The target is a DUF2290 domain-containing protein from Enterobacterales.

Target sequence: MLTLREIHAEILDVTEKVISVGLSNKENYPNIERFGGGISQIGISGVSDLAIALKKVPYKDLYAALEHAKFYNFILADGGIIQMIYIFKNDAILKHKLAYFPSPDFESFQSESELYMDDCVYVEILDKRVIPVAVRFDYDCTPGTFEDLVHPKSHLTLGQYENCRIPVCSPITPSLFIEFILRSFYNTALLNFSDKINLKFKRFQETATALEKDRIHIRVR

Starting minibinder: SRAKRVIKRFKKRNKDLAEQLGEVRKFKKTSDEYIDIMEEMEDINRELSEMEDEIDESDDVDEEDVDEFILRMARRQMRLLRRISEAERDADDD

Every structure and outcome here comes from computational prediction, with nothing measured in an assay.

## Variant 1: positions 5 and 81

The sequence containing Arg5Val/Leu81Thr is predicted to bind more loosely than the starting design. In binder helix 1, Arg5 lies against target Asp119 and Cys120, whereas the short valine only grazes that loop. In helix 3, threonine gains a hydrogen bond to target Glu27 but gives up leucine's packing against Tyr29. Lost packing at either site could be responsible. The starting design remains the current lead.

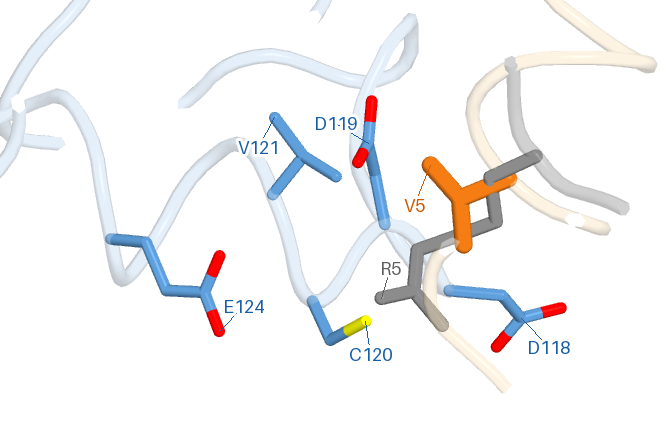
Arg5Val near target Asp119 and Cys120, with the old side chain gray, the new one orange and target residues blue. Throughout, dashed lines are the polar contacts of just the one model drawn; the discussion ignores those that don't recur across predictions.

## Variant 2: positions 71 and 82

Given Leu71Asp/Arg82Leu, predicted binding drops sharply, and the variant is set aside. Both positions are in binder helix 3, where Leu71 rests on target Glu16 and Arg82 on target Tyr29. The variant has no reliable placement, so its contacts cannot be read. Repulsion between aspartate and Glu16 is plausible, but Arg82Leu may contribute too.

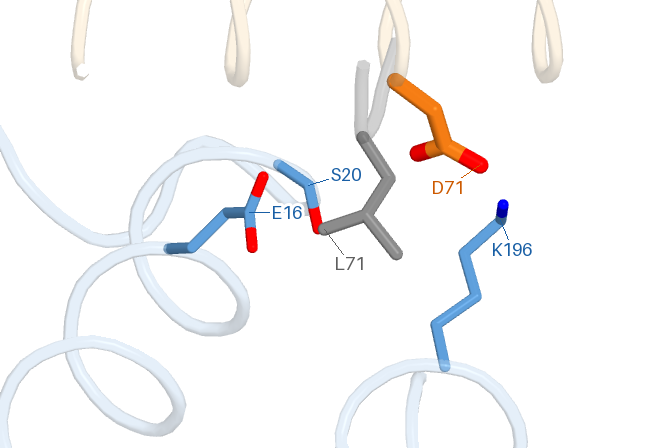
Leu71Asp with target Glu16, Ser20 and Lys196.

## Variant 3: positions 5 and 67

For Arg5Asn/Asp67Glu, the predicted call is little change. Asparagine only brushes the target loop around Asp119. In binder helix 3, Glu67 keeps aspartate's packing and salt bridge with target Lys196, although binder Glu63 loses its own bridge to that lysine. Either acid seems workable at 67, and Arg5 looks dispensable here. Neither substitution is kept.

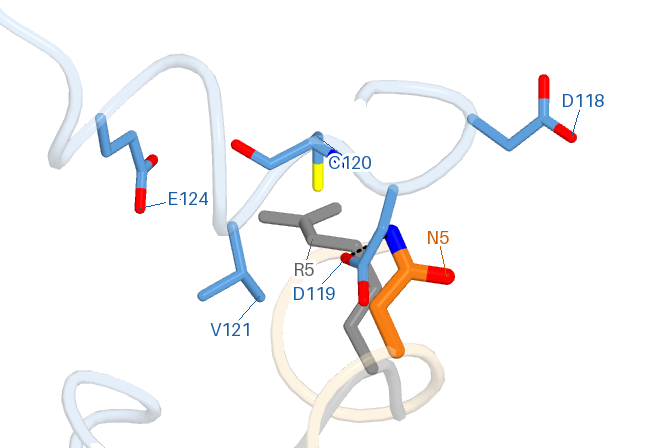
Arg5Asn near target Asp119, Cys120 and Val121.

## Variant 4: position 85

The sequence containing Ser85Leu is expected to bind about as tightly as the current lead. Serine, in binder helix 3, hardly reaches target Tyr29, and leucine makes only glancing contact with Asn28, Tyr29 and Ser45. Salt bridges appear elsewhere while binder Leu81 slips off target Glu27. Hydrophobic bulk alone seems to offer little at this largely polar patch, and Ser85 stays.

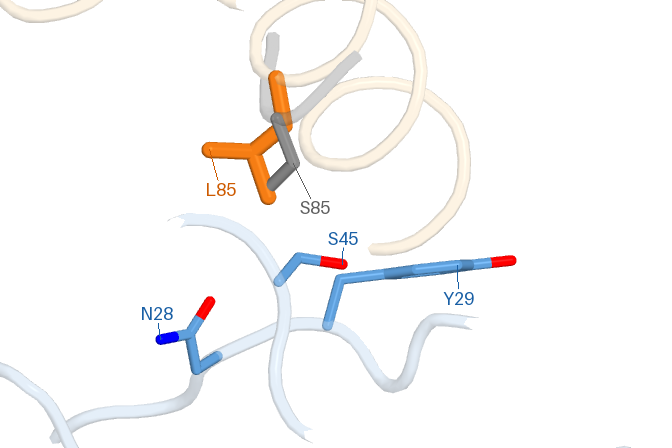
Ser85Leu beside target Asn28, Tyr29 and Ser45.

## Variant 5: positions 13 and 89

With Arg13Tyr/Arg89Leu, modelled binding falls steeply and no dependable pose emerges. Arg13, in binder helix 1, normally packs against target Ile19, hydrogen bonds to the Ser24 backbone and forms a salt bridge with Glu27. Arg89, in helix 3, only skims target Asn31 and Ser45. That makes position 13 the more obvious suspect, though the pair cannot be separated. Both arginines stay.

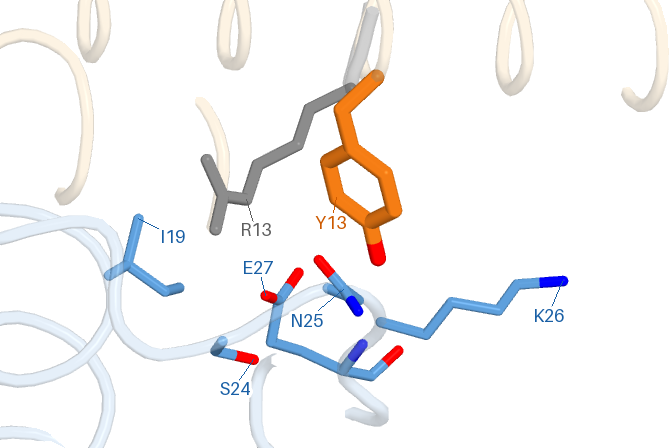
Arg13Tyr, laid onto the earlier design's pose, with target Ile19, Ser24 and Glu27.

## Variant 6: positions 2 and 79

The prediction for Arg2Tyr/Arg79Glu is stronger binding. Arg2, near the start of binder helix 1, touches target Phe193 but puts positive charge close to Lys196. Tyrosine removes that charge, packs against target Val21, Val121 and Phe193, and hydrogen bonds to the Val21 backbone.

An aromatic ring suits this hydrophobic patch, so it probably supplies the gain. Position 79, in helix 3, makes no lasting contact with either side chain, though an indirect effect remains possible. Both substitutions enter the current lead.

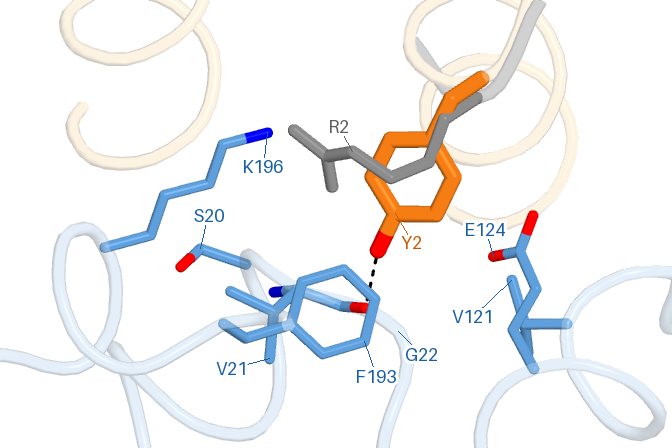
Arg2Tyr among target Val21, Val121, Phe193 and Lys196.

## Variant 7: position 2

The sequence containing Tyr2Phe is predicted to bind with essentially unchanged tightness. Removing the hydroxyl costs the hydrogen bond to target Val21, and contact with Val121 goes too, but the ring still sits on Val21 and Phe193. This suggests the ring matters more than the hydrogen bond. The current lead keeps Tyr2.

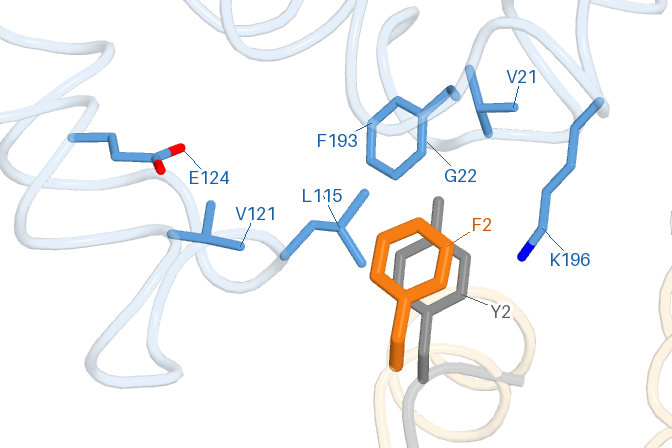
Tyr2Phe with target Val21, Val121 and Phe193.

## Variant 8: position 75

Given Arg75Lys, computed binding stays level. From binder helix 3, lysine packs against target Glu16 and forms a salt bridge with it, just as arginine does. Either long, positive side chain appears to serve, and Arg75 is retained.

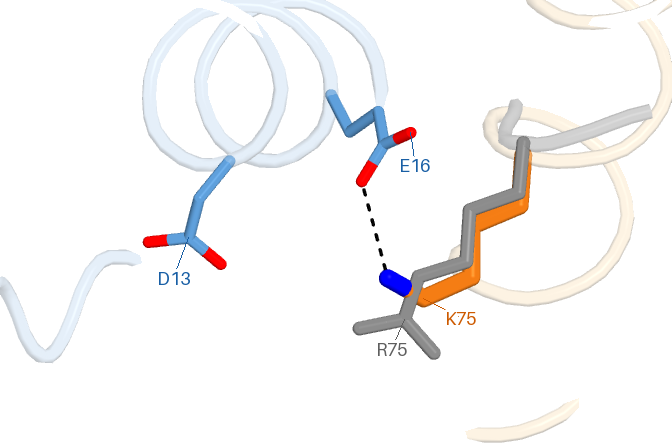
Arg75Lys facing target Asp13 and Glu16.

## Variant 9: positions 75 and 82

For Arg75Pro/Arg82Gln, the predicted call is reduced binding. Proline still touches target Glu16 but cannot form the salt bridge, and it tends to distort helices. Consistent with a disturbed helix 3, binder Leu71 loses contact with target Glu16 and Lys17, and Asp67 stops packing on target Lys196. Gln82 keeps the packing against target Tyr29 and adds a hydrogen bond, so proline is the likelier cause. Neither is carried forward.

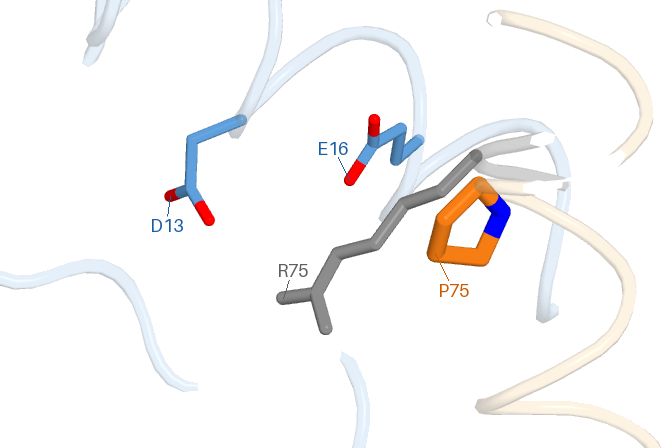
Arg75Pro next to target Asp13 and Glu16.

## Variant 10: position 85

The sequence containing Ser85Gln is predicted to bind more tightly. Where serine scarcely meets the target, glutamine packs against Asn28 and hydrogen bonds to both Asn28 and the Tyr29 backbone. Nearby, binder Met78 picks up target Leu12 and Arg89 settles against target Ser45, while Leu81 loses Tyr29.

Since leucine made no difference on the starting design, the benefit probably comes from combining reach with an amide that can donate and accept hydrogen bonds. Gln85 joins the current lead.

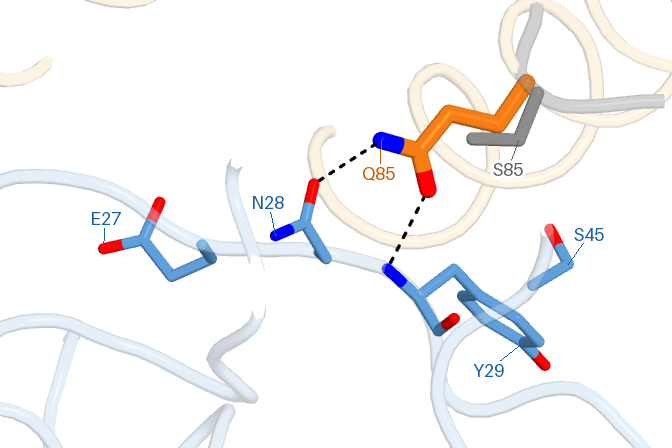
Ser85Gln alongside target Asn28, Tyr29 and Ser45.

## Variant 11: positions 2 and 85

With Tyr2Val/Gln85His, predicted binding drops. Valine touches target Tyr122 but gives up tyrosine's contacts with Val21, Val121 and Phe193. Histidine still packs against target Asn28, without glutamine's hydrogen bonds. The salt bridge from binder Arg9 to target Asp119 also disappears. Both ends of the interface lose something, so neither substitution can be singled out, and the current lead stands.

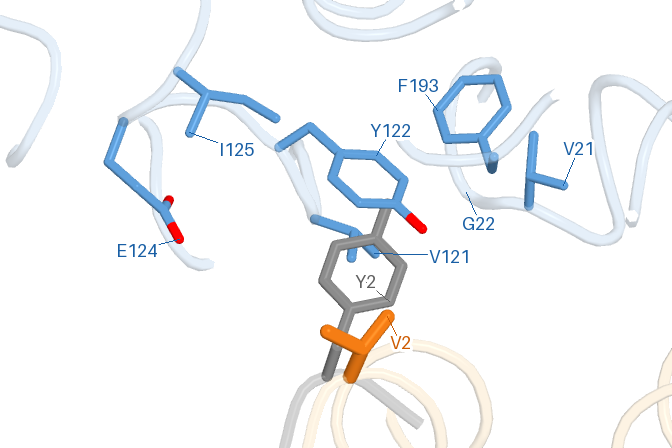
Tyr2Val near target Val21, Val121, Tyr122 and Phe193.

## Variant 12: positions 13 and 70

The prediction for Arg13Tyr/Ile70Val is weaker binding. Tyrosine packs against target Glu27 and hydrogen bonds to it, but arginine's salt bridge and Ile19 contact are gone. In binder helix 3, the smaller Val70 still touches target Ser20. The lost charge pair is a reasonable explanation, although valine may also cost something. Tyr13 is evidently compatible with a modelled complex in this background, but the variant is not kept.

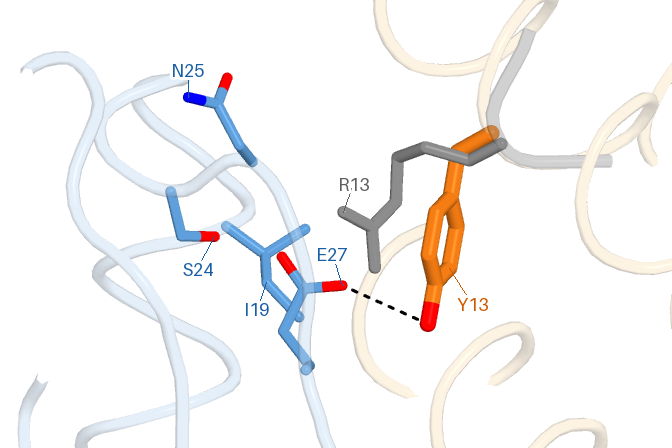
Arg13Tyr with target Ile19, Ser24, Asn25 and Glu27.

## Variant 13: positions 81 and 89

The sequence containing Leu81Phe/Arg89Phe is predicted to bind far more loosely and is dropped. Phe81 touches target Glu27 and Asn28, as leucine does. Phe89 lies against target Ser45 and Gly46 but lacks arginine's hydrogen bond to Ser45. Elsewhere, binder Gln85 loses its bond to the target Tyr29 backbone, Ala74 leaves target Ile19, and Arg9 loses its bridge to target Asp119. The bulky rings may shift helix 3, though the contacts do not fully explain so large a loss.

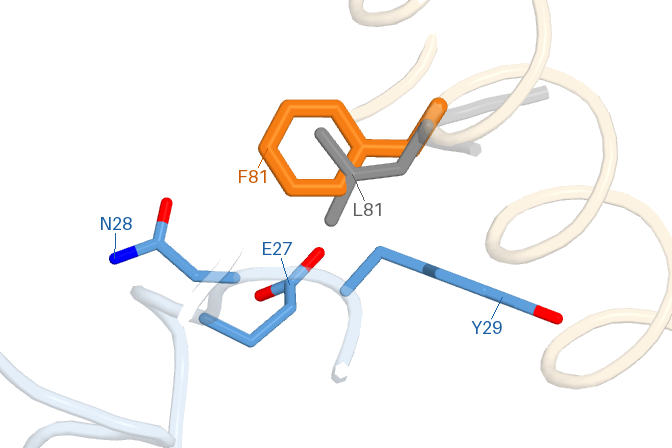
Leu81Phe against target Glu27, Asn28 and Tyr29.

## Variant 14: positions 2 and 13

Given Tyr2Phe/Arg13Gln, modelled binding declines. Phe2 loses the backbone hydrogen bond but packs against target Val21, Val121, Phe193 and Lys196. Gln13 hydrogen bonds to target Glu27 and the Asn25 backbone, in place of arginine's salt bridge and Ile19 packing. Binder Arg5 and Arg9 also lose their bridges to target Glu124 and Asp119. Because Tyr2Phe alone was neutral on an earlier lead, Arg13Gln is the probable cause. The current lead is unchanged.

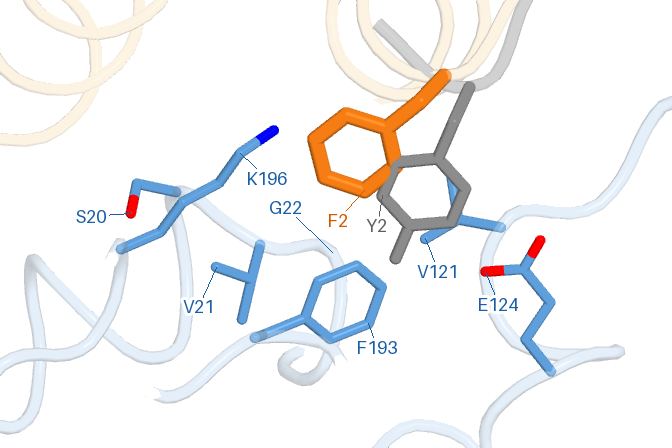
Tyr2Phe among target Val21, Val121, Phe193 and Lys196.

## Variant 15: positions 9 and 70

For Arg9Lys/Ile70Leu, the predicted call is enhanced binding. In binder helix 1, lysine keeps arginine's hydrogen bond to target Asn25. It trades the Asp119 salt bridge for packing on target Gly22 and Val121 and a hydrogen bond to the Gly22 backbone. Binder Val6 also gains contact with Gly22, while Leu70 rests on target Ser20 as isoleucine did.

The slimmer lysine may let helix 1 sit more snugly, and leucine generally favors a helix more than isoleucine does, so either could help. Both are kept.

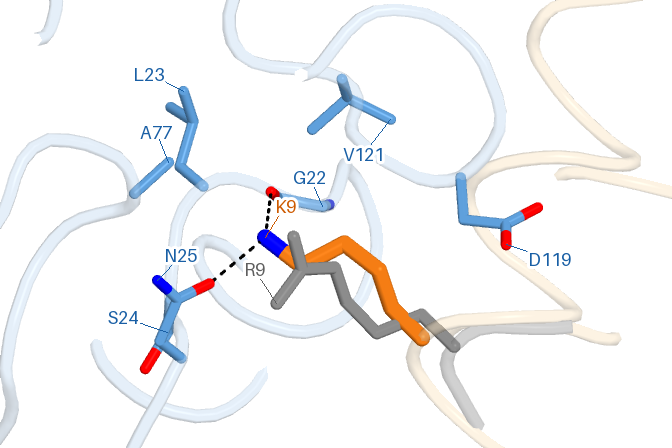
Arg9Lys with target Gly22, Asn25, Asp119 and Val121.

## What the target wants from a binder

The best design overall is variant 15, which carries Arg2Tyr/Arg9Lys/Ile70Leu/Arg79Glu/Ser85Gln. It is predicted to bind far better than the starting design, with a confidently modelled interface.

Final sequence: SYAKRVIKKFKKRNKDLAEQLGEVRKFKKTSDEYIDIMEEMEDINRELSEMEDEIDESDDVDEEDVDEFLLRMARRQMELLRRIQEAERDADDD

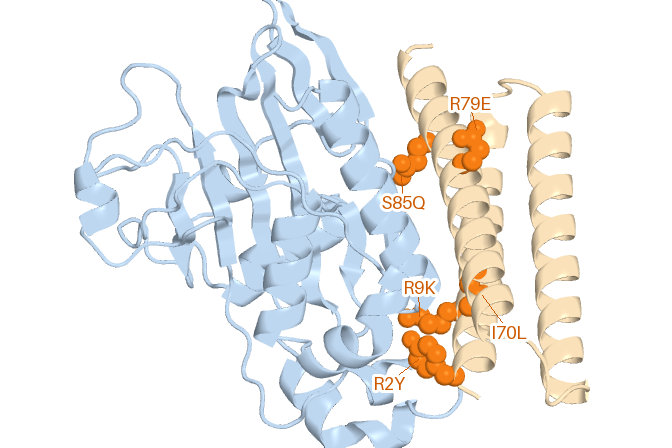
The final complex, with the target pale blue, the binder pale orange and side chains that differ from the start as orange spheres.

On binder helix 1, the predictions favor an aromatic ring at position 2, facing target Val21, Val121 and Phe193. They favor arginine at 13 to pair with target Glu27, since every variant replacing it fared worse, albeit always with a second substitution. Lys9, accepted together with Leu70, reaches the target's Gly22 backbone and Asn25.

On helix 3, they favor an acid at 67 for target Lys196, arginine or lysine at 75 for target Glu16, and glutamine at 85 for target Asn28 and the Tyr29 backbone. Binder Phe10, Leu70, Leu71, Ala74 and Met78 provide nonpolar packing along the target helix from Leu12 to Ser20, although Phe10, Ala74 and Met78 were never varied. Leu81 and Arg82 extend the packing to target Tyr29.

On the more tentative evidence of paired substitutions, the predictions argue against positive charge or a small side chain at 2, an acid at 71, proline at 75, threonine or phenylalanine at 81, and hydrophobic replacements for Arg89.